Editing a minibinder against an Ambispora protein

The binder covered a patch of strands and loops on 11849_t:CDS:1, a protein from Ambispora, of which the sequence here may be a single domain. This surface mixed acidic side chains with an arginine, prolines and other nonpolar residues. No affinity was measured for this account: every structure and every outcome is a computed prediction.

Target sequence: MVIAMPMPTPEPKKKKKPASHSGDGTFFDPGLGACGTTANDNSMIVALAAPDFDPSTPNGNPNKNSLCGKRVRIFRNEKSVDAIVQDRCPPCKSGDIDMSPAVFKHIANPSEGRILVSWQYI

Starting binder, 88 residues: QSLTPEERLEKQLRRLAKRLEVKDEEEFVRELKRFIEEVRRNPKESSGAKIVLGGYTFEVLSVEVVNGKVVYMTVLIPGAGHVHFYLQ

Structure prediction before any mutation:
């Protein structure tokens, strides 16, 4: 049996990435995080917004959240940086991402404070 | 890993004091502990509360309470980012 591949059709001018997230990028002082690990300013980690993190927390134990240890790629303009989910950001809105200082410095100057980013799991 | 919540908070506050290069680490830690205890006693009245310590403003952005106890507290330090306090 021959399985025919569909003919490609001309694409519209743009195509939205599936599972992409967007929001405000900020930074925080790492320490003991919701995933139960301890980090510092040089750790390449992020805190996800509580509404994005909490649905994956089993039985109220954030250390067991299945997003802990997941990799993300964060985009700002022409820059990107990869990081590991290790924490939870309670005041953040869905799509926001709170970065360790090391992660934030890859795509912004700390004096900017709050930037617009997109990100995805990788 | 075997630290009590109080020992964890103490370690976190001292590390923060060093990161911010405060002049009097002991005063900073003591006064910030007092502020956190005030939030723990009156969590509903604490959102938006501010204190100035070590030349920095700390603004409470959120306080999460579970079973009558404050579990999480997040502050913003303008120019220095967020700090997430896990208090259990």
């Amino acid at each position: 049996m021959v399985i025919a591949m569909p003919m490609p059709t001309p694409e519209p001018k743009k195509k939205k990435k599936p599972a992409s997230h967007s929001g405000d990028g900020t930074f925080f002082d790492p320490g003991l995080g919701a995933c139960g690990t301890t980090a510092n300013d040089n750790s390449m980690i992020v805190a996800l917004a509580a509404p994005d993190f909490d649905p994956s927390t089993p039985n109220g134990n954030p250390n067991k959240n299945s997003l802990c240890g997941k990799r993300v790629r964060i985009f700002r303009n022409e820059k990107s940086v990869d990081a590991i989910v290790q924490d939870r950001c309670p005041p953040c809105k869905s799509g926001d991402i709170d970065m360790s200082p090391a992660v934030f410095k890859h795509i912004a100057n700390p004096s900017e404070g709050r930037i617009l980013v997109s990100w995805q799991y990788i | 890993q075997s630290l009590t919540p109080e020992e964890r908070l103490e370690k976190q506050l001292r590390r923060l004091a060093k990161r911010l290069e405060v002049k009097d680490e002991e005063e900073f830690v003591r006064e910030l502990k007092r502020f956190i205890e005030e939030v723990r006693r009156n969590p509903k009245e604490s959102s938006g509360a501010k204190i100035v310590l070590g030349g920095y403003t700390f603004e409470v952005l959120s306080v999460e309470v579970v079973n009558g106890k404050v579990v999480y507290m997040t502050v913003l330090i303008p120019g220095a980012g967020h700090v997430h306090f896990y208090l259990q």

In the starting model, the binder's first helix brought Arg15 and Arg19 to the target's acidic loop residues, and Arg8 to target Leu32. Binder strands 2 and 3 lay against target Arg88, Pro90 and Pro91. On strand 4, binder His82 formed backbone hydrogen bonds with target Phe27 and Asp29, while binder His82 and His84 both touched target Phe28 and hydrogen-bonded to target Asp98. Each candidate was made from the working design, the best so far, and compared with it.

1. With E64L, the complex was predicted to form far less readily. Glu64, on binder strand 2, had made a salt bridge with target Arg88 and rested against target Pro90. Leucine offered a nonpolar surface but no charge, which may have left the arginine without a partner. The model could not place this candidate reliably.

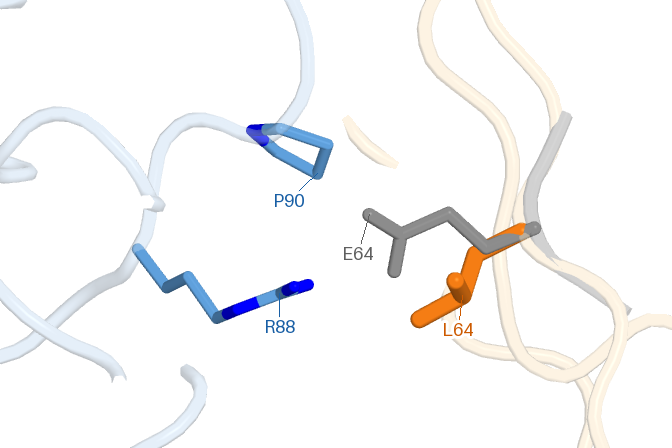
E64L near target Arg88 and Pro90, laid onto the earlier design's pose, with the old side chain gray, the new one orange and target residues blue. These views use one predicted model apiece and draw its polar contacts as dashes; the description keeps to bonds found in a majority of the models.

2. Per the model, E64Q probably lowered affinity sharply. Glutamine nearly matches glutamate in shape and can hydrogen-bond, yet the binder again had no dependable placement. That suggested the charge facing target Arg88 was what mattered, and Glu64 stayed.

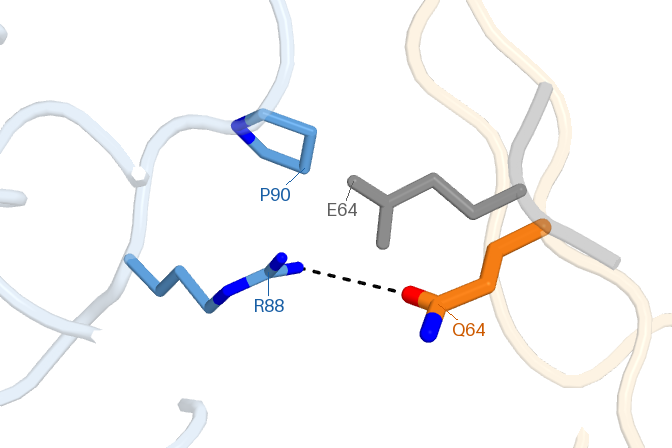
E64Q with target Arg88 and Pro90.

3. In silico, the R15Y candidate's affinity declined steeply relative to the working design. Arg15, on the binder's first helix, had formed a salt bridge with target Asp29 and a hydrogen bond to the backbone of target Pro30. A bulky, neutral ring could not supply that salt bridge, a plausible reason why no trustworthy pose emerged.

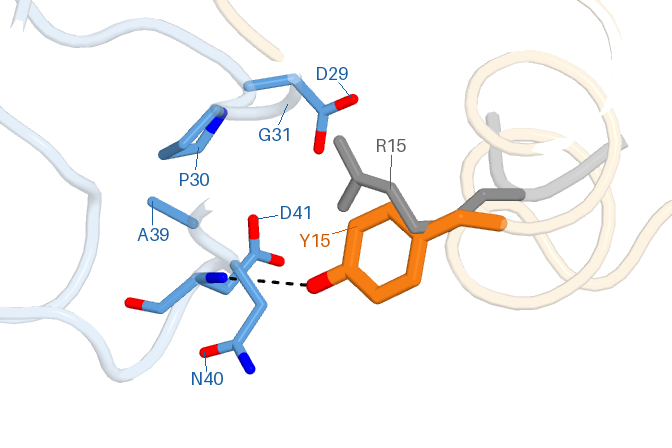
R15Y with target Asp29, Pro30, Gly31 and Asp41.

4. When the binder carried Y86Q, its predicted affinity rose greatly. Tyr86, on binder strand 4, had leaned on target Leu32, whereas glutamine only grazed target Leu32, Gly33 and Ala34. The contacts did not explain the gain, though a slimmer, flexible side chain may have been easier to accommodate beside this loop. This candidate became the working design.

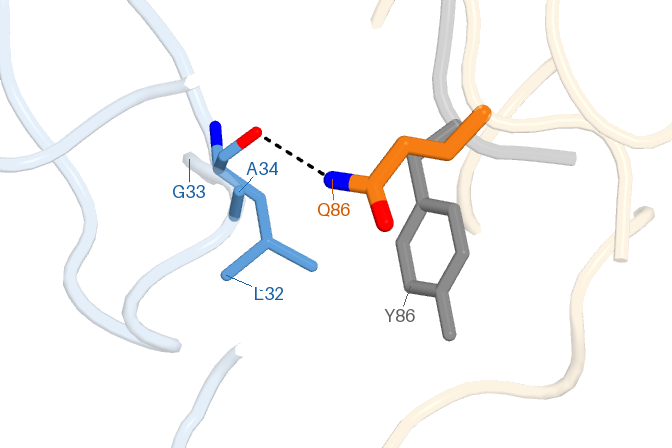
Y86Q with target Leu32, Gly33 and Ala34.

5. With H84F, the complex was expected to form about as readily as before. His84, on binder strand 4, had contacted target Phe28, Cys89 and Pro90 and hydrogen-bonded to target Asp98. Phenylalanine gave up that bond but kept the packing and extended it to target Ala47 and Asp87, while binder Tyr72 lost touch with target Pro90. The gains and losses appeared to cancel, and the edit was not kept.

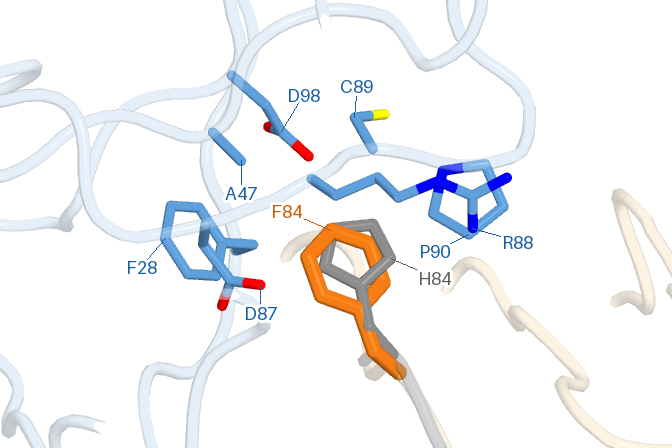
H84F with target Phe28, Ala47, Asp87, Cys89, Pro90 and Asp98.

6. Together, L16Y and R19P probably cut affinity severely, according to the model. On the binder's first helix, Leu16 had only skimmed target Asp29, and tyrosine now packed against it and made a hydrogen bond. Pro19, however, held no lasting contact, where arginine had formed salt bridges with target Asp29 and Asp41. Lost charge and proline's tendency to break helices were likely causes, but neither edit was tried alone.

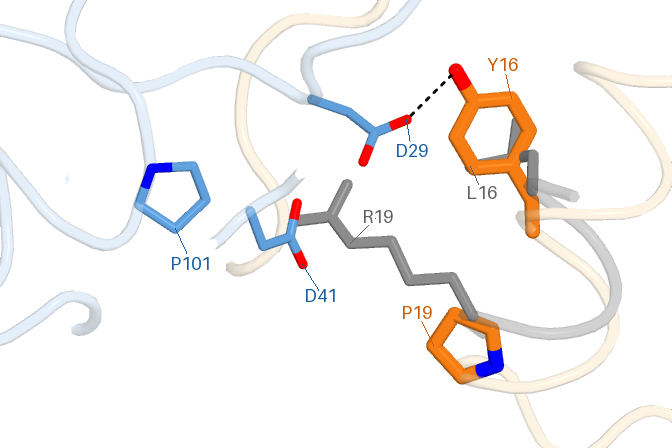
R19P and L16Y with target Asp29 and Asp41.

7. The R15D candidate's computed affinity declined against the working design. Binder Arg15's salt bridge to target Asp29 and hydrogen bond to the target Pro30 backbone both disappeared, and aspartate found no steady partner. A short acidic side chain was presumably ill suited to facing another acid.

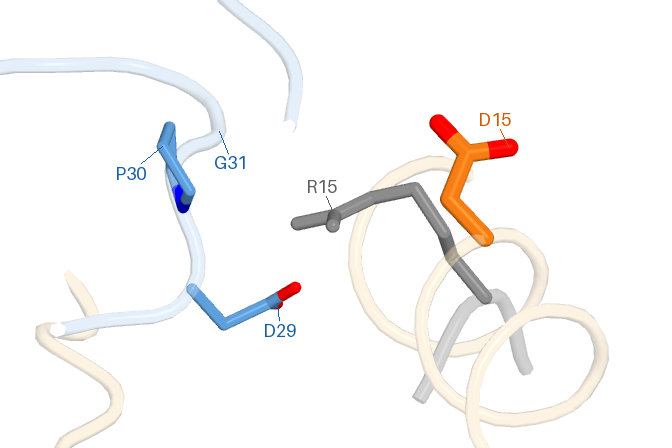
R15D with target Asp29, Pro30 and Gly31.

8. With E64W and G81I in the binder, predicted affinity fell a long way, and the pose became uncertain. Tryptophan removed the salt bridge to target Arg88, and isoleucine added bulk on binder strand 4, where Gly81 had just brushed target Phe27. The result fitted the earlier losses at binder position 64, so it said little about G81I itself.

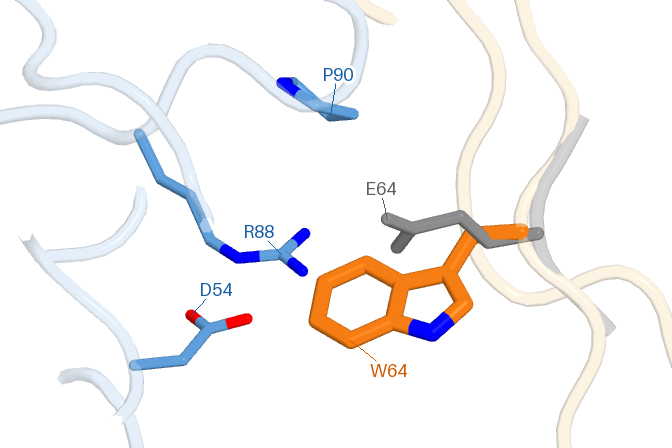
E64W near target Asp54, Arg88 and Pro90, laid onto the earlier design's pose.

9. After R19K, the complex was predicted to form more readily. Lysine kept the salt bridges that binder Arg19 had made with target Asp29 and Asp41, though it no longer packed against Asp29. Its compact charged tip may have fitted the two acids better, but no new contact accounted for the gain. Lys19 joined Gln86 in the working design.

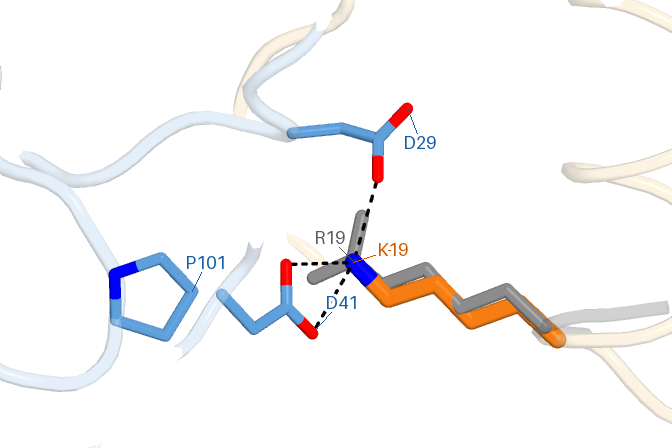
R19K with target Asp29, Asp41 and Pro101.

10. By the model's estimate, S62A probably left affinity about where it was. Ser62, on binder strand 2, had sat against target Pro91, and alanine touched both that residue and target Pro90. The hydroxyl seemed dispensable against these nonpolar rings, but with nothing gained, serine remained.

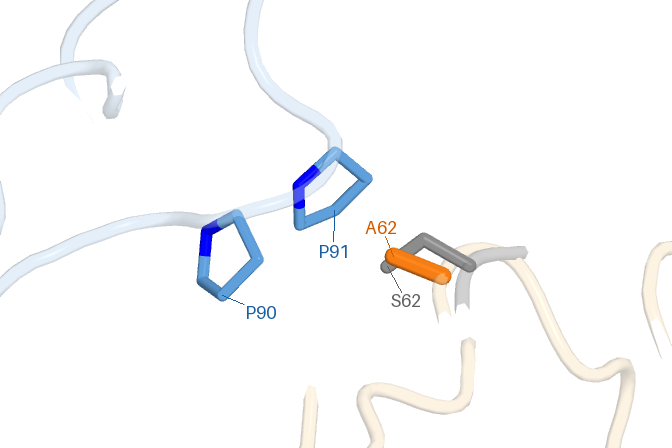
S62A with target Pro90 and Pro91.

11. In silico, the E64P candidate's affinity dropped far below that of the working design. Proline removed the binder's salt bridge to target Arg88, and it also lacks the backbone NH that strands use for pairing. The model gave no reliable arrangement, as with the other uncharged replacements here.

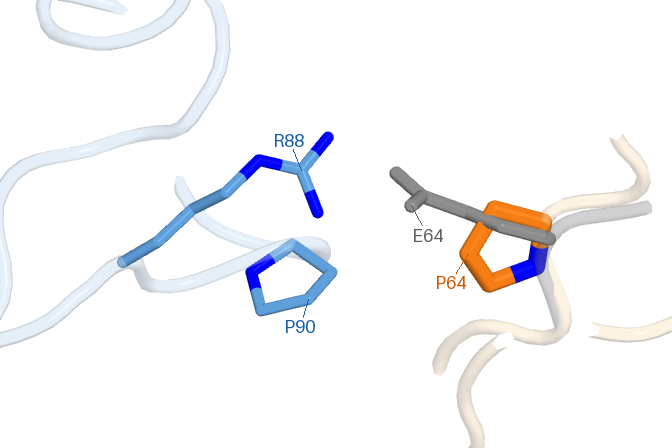
E64P near target Arg88 and Pro90, laid onto the earlier design's pose.

12. When the binder carried R15E, its expected affinity fell. Glutamate is longer than aspartate, but it too failed to replace the arginine's bonds to target Asp29 and Pro30. New packing of binder Glu64 on target Pro90 and binder Tyr72 on target Arg88 did not compensate. Both acids had fared less badly than tyrosine, hinting that bulk mattered here as well as charge.

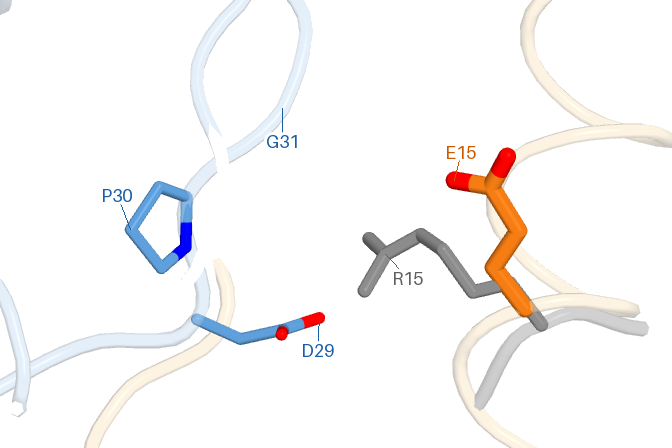
R15E with target Asp29, Pro30 and Gly31.

13. With R8S and H84Q, the modelled complex formed less readily. Binder Ser8 lost the arginine's contact with target Leu32. Binder Gln84 only grazed target Arg88 and Pro90, giving up the histidine's packing and its hydrogen bond to target Asp98. Elsewhere, binder Glu64 gained contact with target Pro90, and binder Gln86 hydrogen-bonded to the target Leu32 backbone. Either edit could have caused the decline.

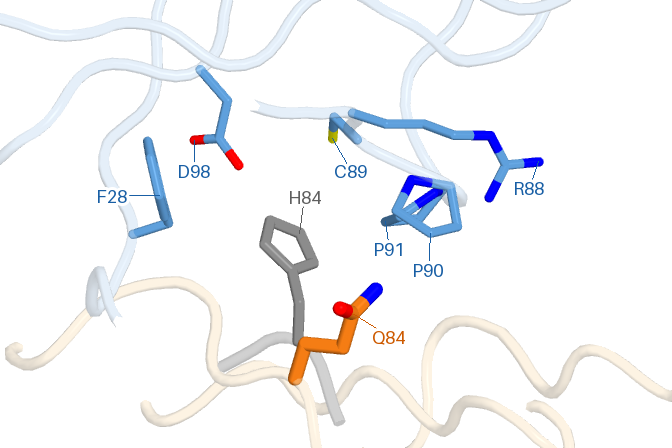
H84Q with target Phe28, Arg88, Cys89, Pro90 and Asp98.

14. Per the model, S62Y with H84I probably reduced affinity drastically. Tyrosine put a large ring where binder Ser62 had met target Pro91, and isoleucine replaced the flat ring of binder His84, beside target Phe28, with a branched chain unable to bond to target Asp98. Either might have spoiled the fit, but the pose was too uncertain to say.

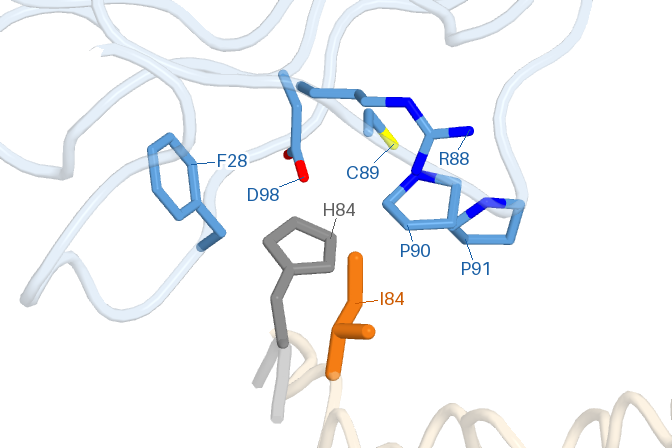
H84I with target Phe28, Cys89, Pro90, Pro91 and Asp98.

15. Carrying G79E and H84F, this candidate improved on the working design in computed affinity. Glu79, in a binder loop, touched target Phe27 as lightly as glycine had. Binder Phe84 traded the hydrogen bond to target Asp98 for broader packing across target Phe28, Ala47, Asp87, Arg88, Cys89 and Pro90, and binder Glu64 gained contact with Pro90. H84F alone had been neutral, though before Lys19 arrived, and G79E was never tried alone, so neither could take the credit. Both were carried forward.

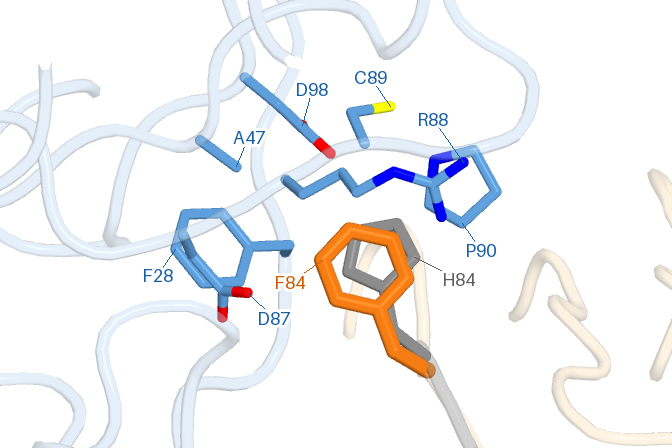
H84F with target Phe28, Ala47, Asp87, Arg88, Cys89, Pro90 and Asp98.

16. With T74L in the binder, predicted affinity fell heavily. Thr74, on binder strand 3, had rested against target Pro91. Leucine is larger and less favorable in strands, so it may have crowded the proline or unsettled the sheet. The binder could no longer be positioned with confidence.

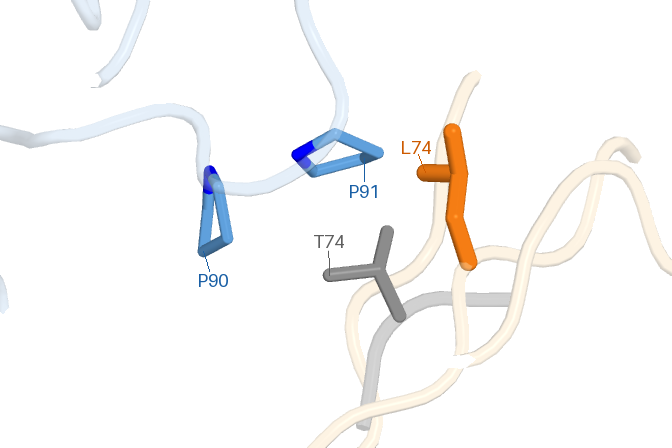
T74L with target Pro90 and Pro91.

17. After K19R and F84H, the complex was expected to form less readily. Binder Arg19 kept the salt bridges to target Asp29 and Asp41 and packed on Asp29 again. Binder His84 regained its bond to target Asp98 but lost target Ala47, Asp87 and Arg88, while binder Tyr72 picked up target Pro90. The decline supported keeping Lys19 and Phe84, without separating their contributions.

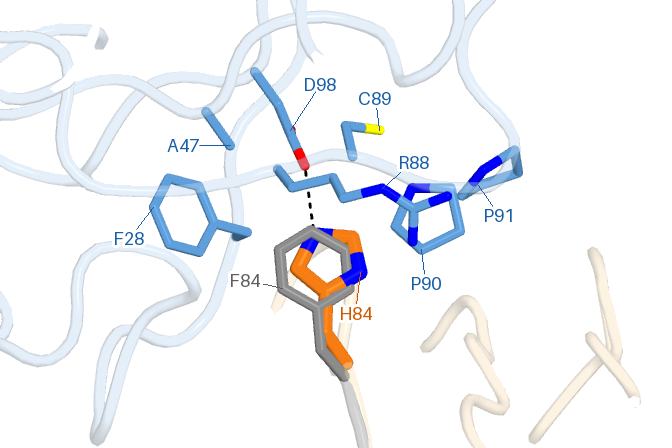
F84H with target Phe28, Ala47, Arg88, Cys89, Pro90 and Asp98.

18. The model indicated that R15K probably made little difference to affinity. Lysine reproduced both the salt bridge to target Asp29 and the hydrogen bond to the target Pro30 backbone. A long, positive side chain of either kind seemed sufficient, and binder Arg15 was retained.

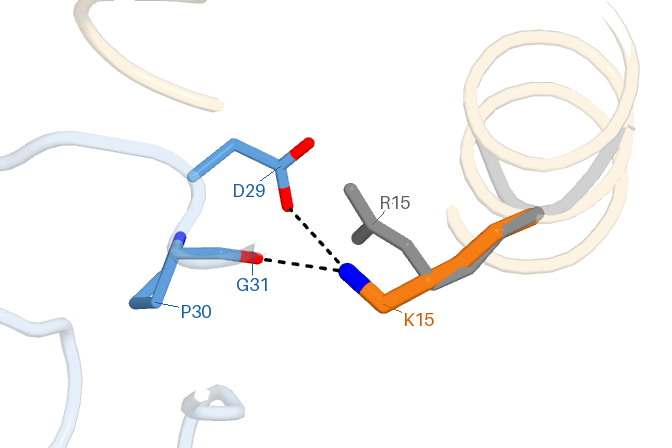
R15K with target Asp29, Pro30 and Gly31.

19. In silico, the S62N candidate's affinity was on par with the working design's. Asparagine touched target Pro90 as well as Pro91, and binder His82 also reached Pro91. As with alanine, the added contact brought no evident benefit, so serine stayed.

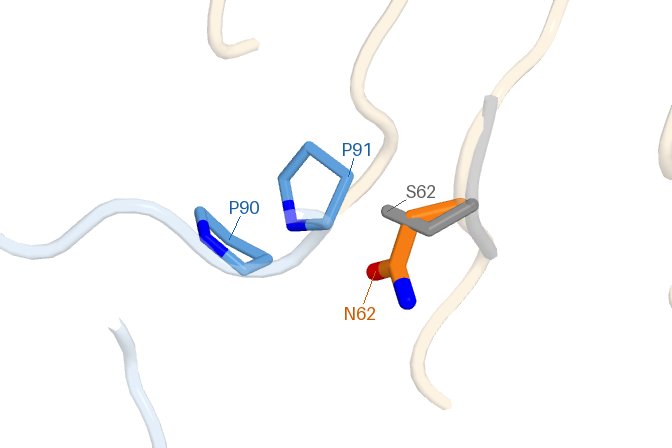
S62N with target Pro90 and Pro91.

The best design was candidate 15, carrying R19K, G79E, H84F and Y86Q. It was predicted to bind far better than the starting binder, and its interface was modelled with confidence.

Final binder: QSLTPEERLEKQLRRLAKKLEVKDEEEFVRELKRFIEEVRRNPKESSGAKIVLGGYTFEVLSVEVVNGKVVYMTVLIPEAGHVFFQLQ

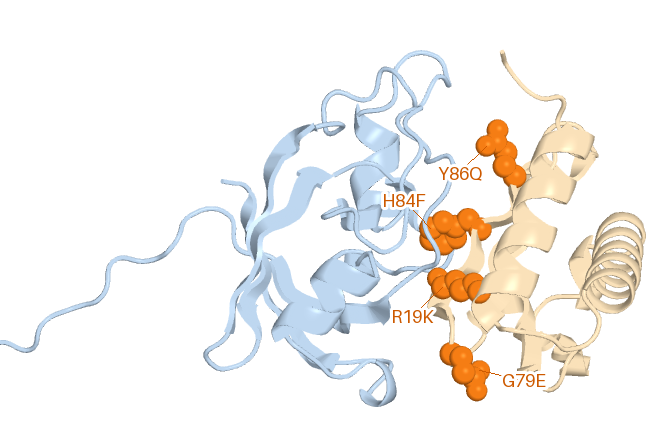
The final complex, with the target pale blue, the binder pale orange and side chains that differ from the start as orange spheres.

The predictions favored a binder that matched this target's charges. Target Asp29 and Asp41 called for positive side chains: arginine or lysine at binder position 15, and preferably lysine at 19. Target Arg88 called for glutamate at binder position 64, where even glutamine fared very poorly.

Between these charged sites, the models favored a ring at binder position 84, near target Phe28, Cys89 and Pro90, with phenylalanine in the best combination. Binder His82 supplied backbone pairing and a hydrogen bond to target Asp98, although it was never varied. Against the target's prolines, serine, alanine or asparagine served at binder position 62 and threonine at 74, alongside the untested binder Leu61. Near target Leu32, glutamine was strongly preferred to tyrosine at binder position 86.

The predictions argued against acids or tyrosine at binder position 15, uncharged residues at 64 and leucine at 74. Proline at 19, tyrosine at 62 and glutamine or isoleucine at 84 also warranted caution, though each was seen only alongside another edit.